The target is a TIGR02265 family protein from Myxococcus sp. MxC21-1.

Target sequence: MTLLYRAADALEPLLGPEDAVFHACGEKDVTRFSTGPGMLIFGIISRGDPQKLFAGAQMGYGAAVSYGSRDYVPTGPTSGTLHMRRDMLPPAYHEGILTGALKVLGLQGTARATPRGIDSADYDIQWA

Starting minibinder sequence: SRKKELEEFKEELGDLENMAAKVLMNDDLSPEEKIKRLRKIKKKLKKFKKRVEKAVKEVDDPDEEKFKRKFDVAVNQVYIFIVMINMLIDKYSQ

A model of the two together, with the target as the first chain:
């Protein structure tokens, strides 16, 4: 974890502050969640519906990671909150993953992390 | 043992990260030299990732599940680091 932050410091002149660097990493890394084993979730289960995509987040993340938990609660017609626990990766990275997932569906949106502890955060997701 | 295997993976990952940090902090290297070294480090990271992924698959004892999770954390850290190296290579290629 510490050395990831060293790399982020080196990228700051190009990509901006540390959070922006991790967000960019997340957006680029979404492909490992949306291809291969993840294509079932993005293409078939969600059918282009972000509510169904994020409701399947435990399955989608679980295709790539064997740790942590992801619980999704819709908060409106085009919004919801993803509760993530026992995940030490930077919250901005996950913001990037979730924003990238919306882009895979052809949508625009945001994901905003609220830290809940060293390994936990809630992500408020909105799309248009 | 799984504990020894985990410590060896942590040490190797630390060595690879230190190699990358040295490249980034060396202002005497030209952009072309930095790209060349970063590509070598990326190749080593990809090989390391494959070894750890194999170790994840080989954990089949329920009492060793914690090692499977710790190995998988390392795999995910390498994914992120490879993405960062690609972004650095793009930076130095301008």

Every structure and binding outcome below was computed, and none was measured.

## Variant 1: E17V+R69E

For predicted binding, E17V+R69E was beneficial. The starting design had no reliable pose, whereas this variant docked with Val17, on binder helix 1, against target Ala7 and Glu69, on helix 3, against target Tyr67. A nonpolar valine plausibly suited the alanine surface better than a charged glutamate, although the two effects could not be separated. This became the working design.

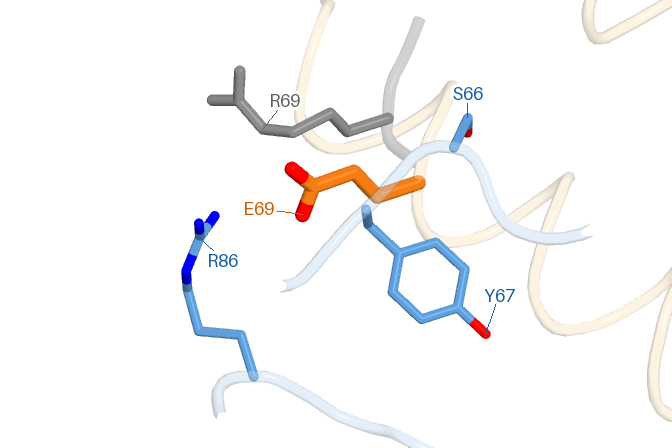
R69E near target Ser66, Tyr67 and Arg86, with the old side chain gray, the new one orange and target residues blue. Only one of the repeated predictions is pictured each time, with dashes for its possible hydrogen bonds; some don't hold up in repeat predictions, and the text doesn't count them.

## Variant 2: V73L+D90E

With V73L+D90E applied, predicted binding was enhanced. On binder helix 3, Val73 had rested against target Tyr67 and Met88. The longer leucine also reached target Leu89, which binder Asn76 stopped touching. Glu90 grazed target Lys28, whereas Asp90 had lacked a steady partner. Fuller hydrophobic packing or the nearby opposite charge may have helped, and both mutations were kept.

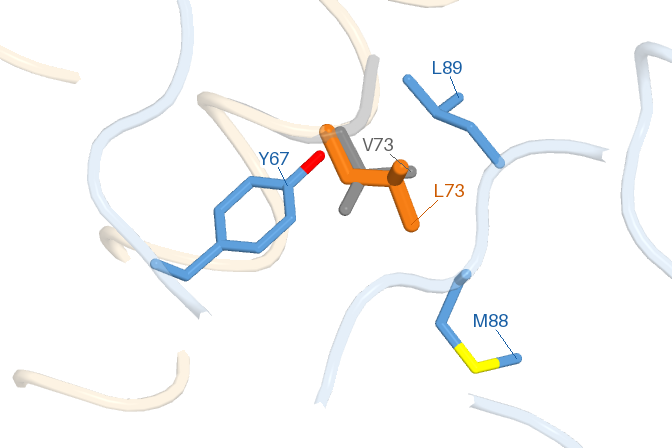
V73L beside target Tyr67, Met88 and Leu89.

## Variant 3: L24F+K91M

With L24F+K91M in place, the binder was predicted to bind worse. Binder Leu24 had touched target Leu11, and phenylalanine spread across Ala10, Leu11 and Leu14. Binder Met91 met target Leu14 as the lysine had. However, binder Val17 and Tyr92 lost their contacts with target Ala7 and Leu14, respectively, so the bulky ring may have disturbed neighboring packing. The pair was dropped.

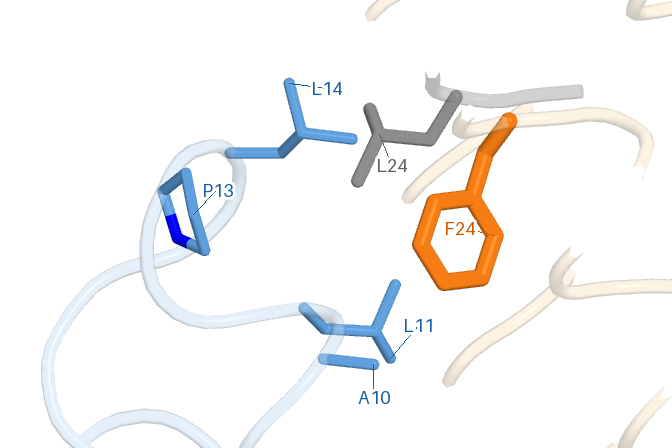
L24F among target Ala10, Leu11, Pro13 and Leu14.

## Variant 4: L13K+L88Q

Once L13K+L88Q was introduced, the design became a far weaker binder in the prediction, with no dependable pose. Binder Leu13 had covered target Leu3, and Leu88 had nestled among target Leu11, Leu14 and Leu15. Burying charged or polar groups against leucines costs hydration without supplying hydrogen-bond partners, which could explain the loss at either site. Both leucines were retained.

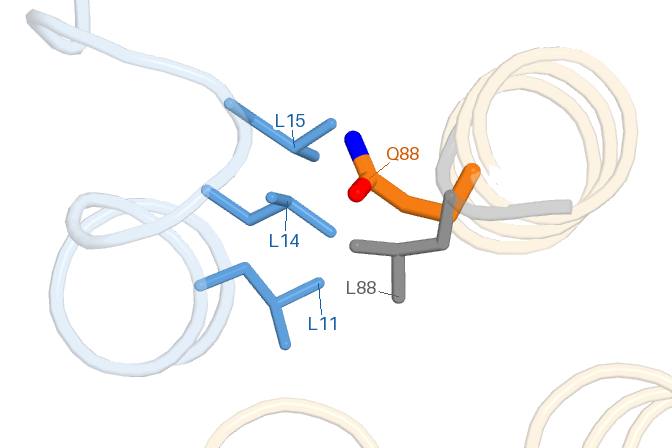
L88Q laid onto the earlier design's pose, near target Leu11, Leu14 and Leu15.

## Variant 5: Y79I+M84Q

Owing to Y79I+M84Q, the modelled complex weakened sharply and no longer had a reliable pose. On binder helix 3, Tyr79 had leaned on target Arg32, while Met84 had filled a hydrophobic patch of target Leu11, Val21, Phe22 and Cys25. A polar amide in that patch seemed the likelier problem, but it was not tested alone. Neither mutation was kept.

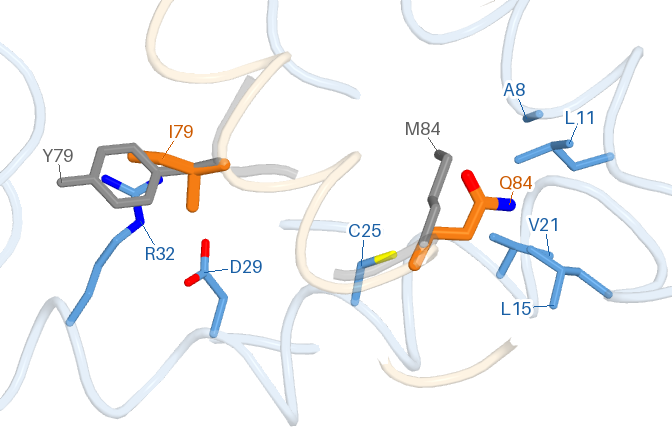
M84Q and Y79I laid onto the earlier design's pose, near target Leu11, Val21, Cys25, Asp29 and Arg32.

## Variant 6: L13F+Y92R

L13F+Y92R was harmful to predicted binding. Binder Phe13 preserved the contact with target Leu3, but Arg92 only brushed target Leu14, where the tyrosine had packed. Binder Leu24 and Lys91 also lost packing on target Leu11 and Leu14. New hydrogen bonds, from binder Tyr79 to target Asp29 and from Lys91 to the Leu14 backbone, apparently did not compensate. The working design stayed as it was.

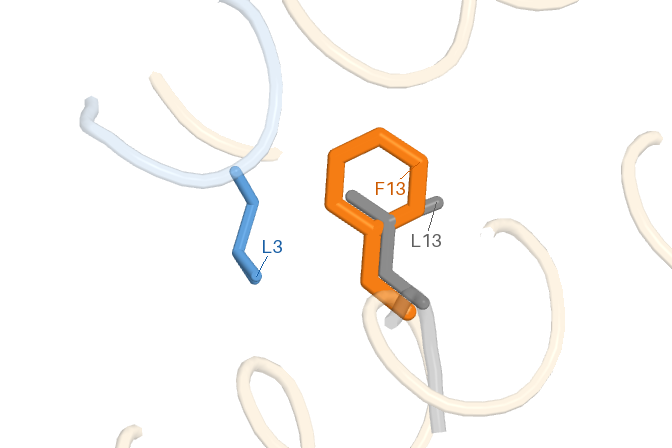
L13F next to target Leu3.

## Variant 7: V83Y+L88Y

With V83Y+L88Y applied, predicted binding was greatly reduced. Binder Tyr83 kept valine's contacts with target Cys25, Lys28 and Asp29 and added a hydrogen bond to Asp29. Tyr88, however, held only target Leu14, giving up Leu11 and Leu15. Binder Val17 and Leu73 lost contacts as well. The large rings may have prevented close seating, despite new hydrogen bonds from binder Lys91 and Tyr92 to the target Leu14 backbone. The variant was set aside.

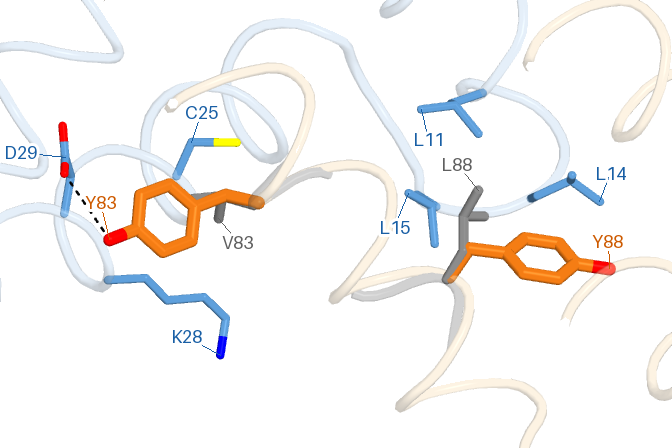
V83Y and L88Y with target Leu11, Leu14, Leu15, Cys25, Lys28 and Asp29.

## Variant 8: A21L

With A21L in place, the binder was predicted to bind better. On binder helix 1, Ala21 had just reached target Ala10, and leucine lightly touched both Ala7 and Ala10. A larger nonpolar group may have filled space over these small residues. The contacts explained little, though, since binder Val17, Leu24 and Leu88 each lost some packing. A21L joined the working design.

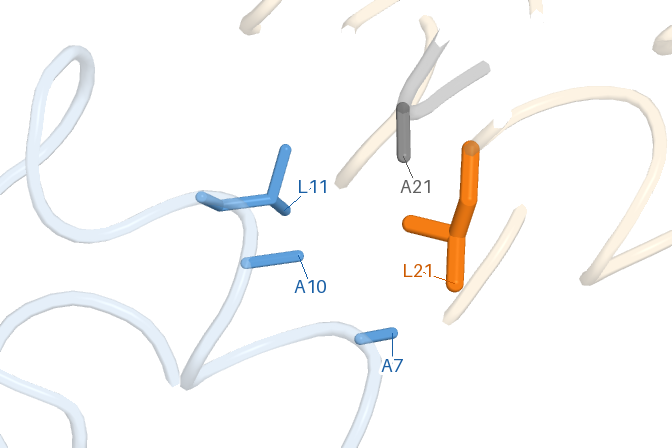
A21L facing target Ala7, Ala10 and Leu11.

## Variant 9: L21I

Once L21I was introduced, predicted binding was neither appreciably tighter nor weaker. Binder Ile21 sat more firmly on target Ala10 but no longer grazed Ala7, and binder Leu24 regained target Leu11. The site seemed to accept either branched hydrophobic shape. Leu21 stayed.

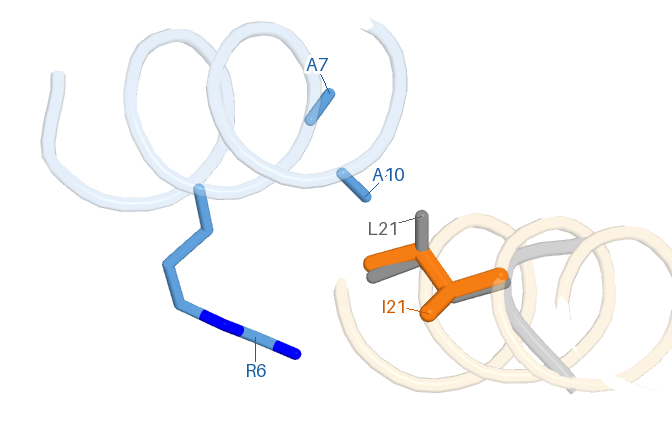
L21I alongside target Arg6, Ala7 and Ala10.

## Variant 10: K68R+Y79H

After K68R+Y79H, the modelled complex held about as well as before. Binder Lys68 had skimmed target Ser66, whereas arginine hydrogen-bonded to its side chain and backbone. His79 kept tyrosine's contact with target Arg32, reached Asp29 and hydrogen-bonded to both. Packing elsewhere showed mixed gains and losses. The extra bonds may have merely replaced bonds to water, and the pair was not adopted.

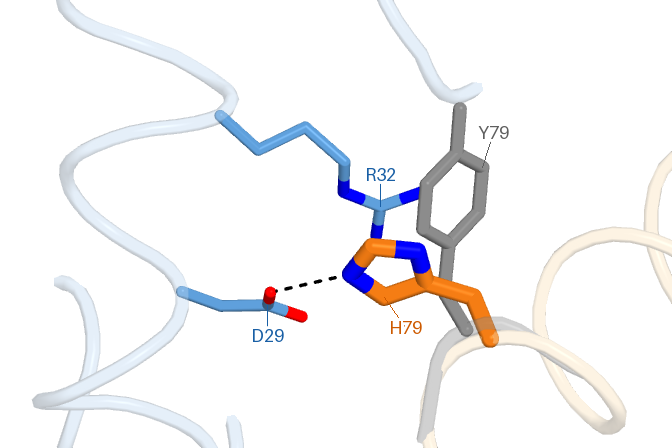
Y79H with target Asp29 and Arg32.

## Variant 11: D72A+Q77N

For predicted binding, D72A+Q77N was severely harmful. Binder Asp72 had hydrogen-bonded to the side chain and backbone of Ser66 in a target loop, while alanine kept only the packing on neighboring Tyr67. Binder Gln77 had lain against target Met1 and Leu4, but the shorter asparagine only grazed Leu4 and Leu89. Binder Ile80 also lost target Leu89. Removing a polar anchor, shortening the reach, or both could have been responsible. Neither mutation was carried forward.

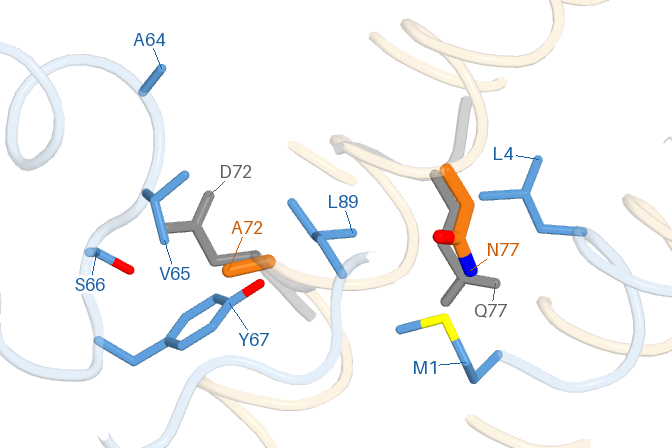
D72A and Q77N near target Met1, Leu4, Ser66, Tyr67 and Leu89.

## Variant 12: M25Y+Q77E

With M25Y+Q77E applied, predicted binding improved. On binder helix 1, Met25 had made only glancing contact with target Ala10. Tyrosine hydrogen-bonded to that residue's backbone and lay against target Leu14, which binder Tyr92 released. Glu77, as long as glutamine, kept target Leu4 but lost Met1. Binder Leu21 and Leu88 gained packing on target Leu11 and Leu14, respectively. The tyrosine offered a plausible explanation but was not isolated. Both mutations entered the working design.

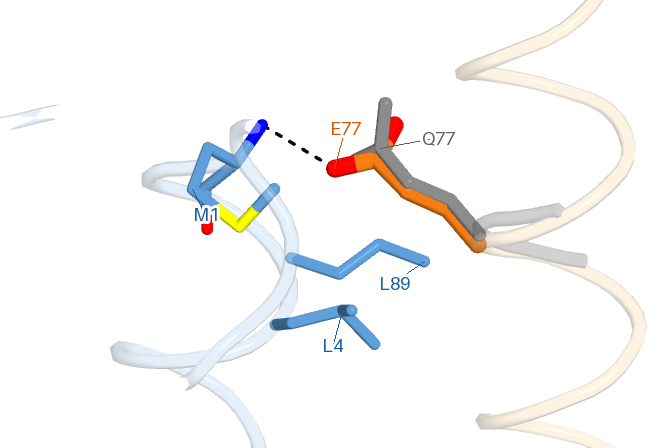
Q77E near target Met1, Leu4 and Leu89.

## Variant 13: G14A

With G14A in place, the binder was expected to bind about the same. Glycine and alanine at this helix 1 position both made only slight contact with target Leu3. Alanine generally favors a helix, but its methyl group added no evident packing. Gly14 was retained.

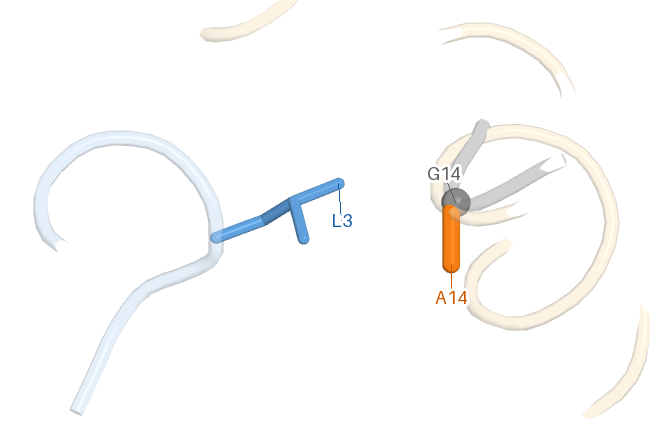
G14A close to target Leu3.

## Variant 14: G14A+N76D

Once G14A+N76D was introduced, predicted binding became weaker. Binder Ala14 again just brushed target Leu3. Asn76 had hydrogen-bonded to target Arg32, and aspartate formed a salt bridge there while also packing against and hydrogen-bonding to target Tyr67. Because G14A alone had been neutral, N76D was the likely cause. The contacts did not explain the loss, although partly burying a charge can cost more than a salt bridge returns. The pair was dropped.

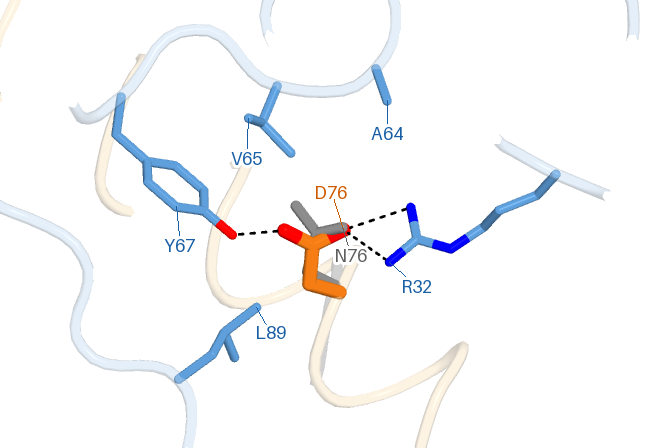
N76D among target Arg32, Ala64, Val65, Tyr67 and Leu89.

## Variant 15: Y79N+N86D

After Y79N+N86D, the modelled complex remained about as strong. Binder Asn79 gave up tyrosine's contact with target Arg32, and position 86 had no steady partner before or after. Binder Glu90 gained a salt bridge to target Lys28, which may have offset a loss. Tolerance of histidine and asparagine at binder position 79 pointed further toward M84Q as the trouble in variant 5. The working design was unchanged.

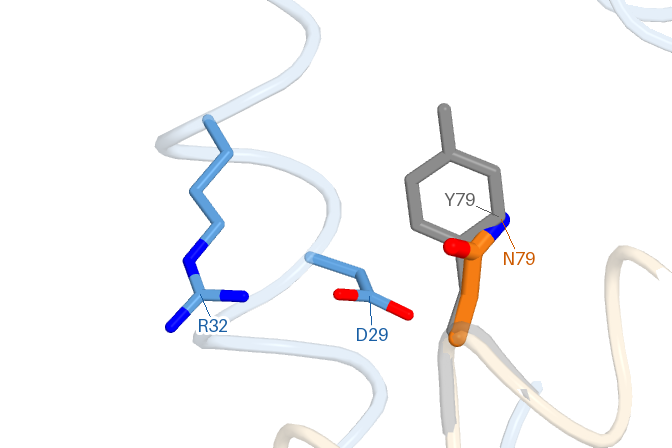
Y79N near target Asp29 and Arg32.

## Variant 16: E69A+E90R

E69A+E90R was detrimental to predicted binding. Binder Glu69 had packed against target Tyr67, which the short alanine scarcely reached. Arg90 placed a positive charge near target Lys28, where glutamate had offered a negative one. Lost packing and charge repulsion could each have contributed, and both glutamates were retained.

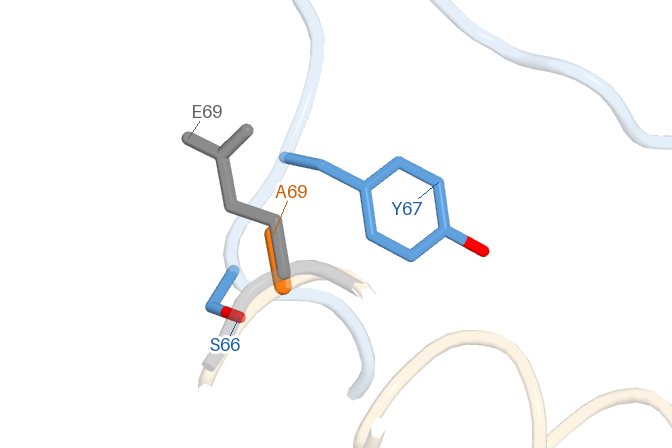
E69A beside target Ser66 and Tyr67.

## Final design

The best design was variant 12, which carried E17V+A21L+M25Y+R69E+V73L+Q77E+D90E. It had a confidently modelled interface and was predicted to bind far better than the starting design.

Final sequence: SRKKELEEFKEELGDLVNMALKVLYNDDLSPEEKIKRLRKIKKKLKKFKKRVEKAVKEVDDPDEEKFKEKFDLAVNEVYIFIVMINMLIEKYSQ

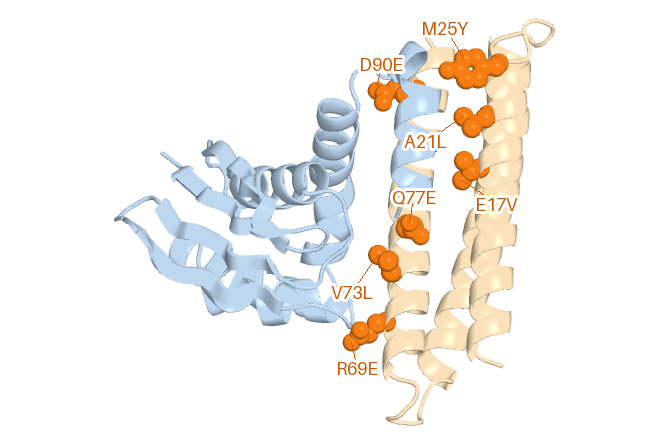
The whole final complex, with the target pale blue, the binder pale orange and side chains that differ from the start as orange spheres.

## What the predictions favored

The predictions favored a largely hydrophobic face on binder helix 3. Ile80 met target Leu4, Cys25, Leu89 and Tyr93, Met84 met Leu11, Val21, Phe22 and Cys25, and Leu88 met Leu11, Leu14 and Leu15. Binder Phe81, Val83 and Met87 flanked them, and Leu73 covered target Tyr67, Met88 and Leu89. Along binder helix 1, nonpolar side chains at 13, 17, 21 and 24 suited target Leu3, Ala10, Leu11 and Leu14, with either leucine or isoleucine accepted at 21.

The favored polar contacts ran from binder Tyr25 to the target Ala10 backbone, from Asp72 to target Ser66, and from neutral Asn76 to target Arg32. Glutamate fitted at binder positions 69, 77 and 90, near target Tyr67, Leu4 and Lys28, respectively, while positions 14, 68, 79 and 86 tolerated the changes in the neutral variants.

Mostly on the evidence of paired mutations, the predictions disfavored polar or charged replacements at binder positions 13, 84 and 88, bulky rings at 24, 83 and 88, and shortened side chains at 69, 72 and 77. Aspartate at 76 and arginine at 90 or 92 also fared poorly. Extra hydrogen bonds or salt bridges did not reliably improve predicted binding, especially when hydrophobic packing was lost.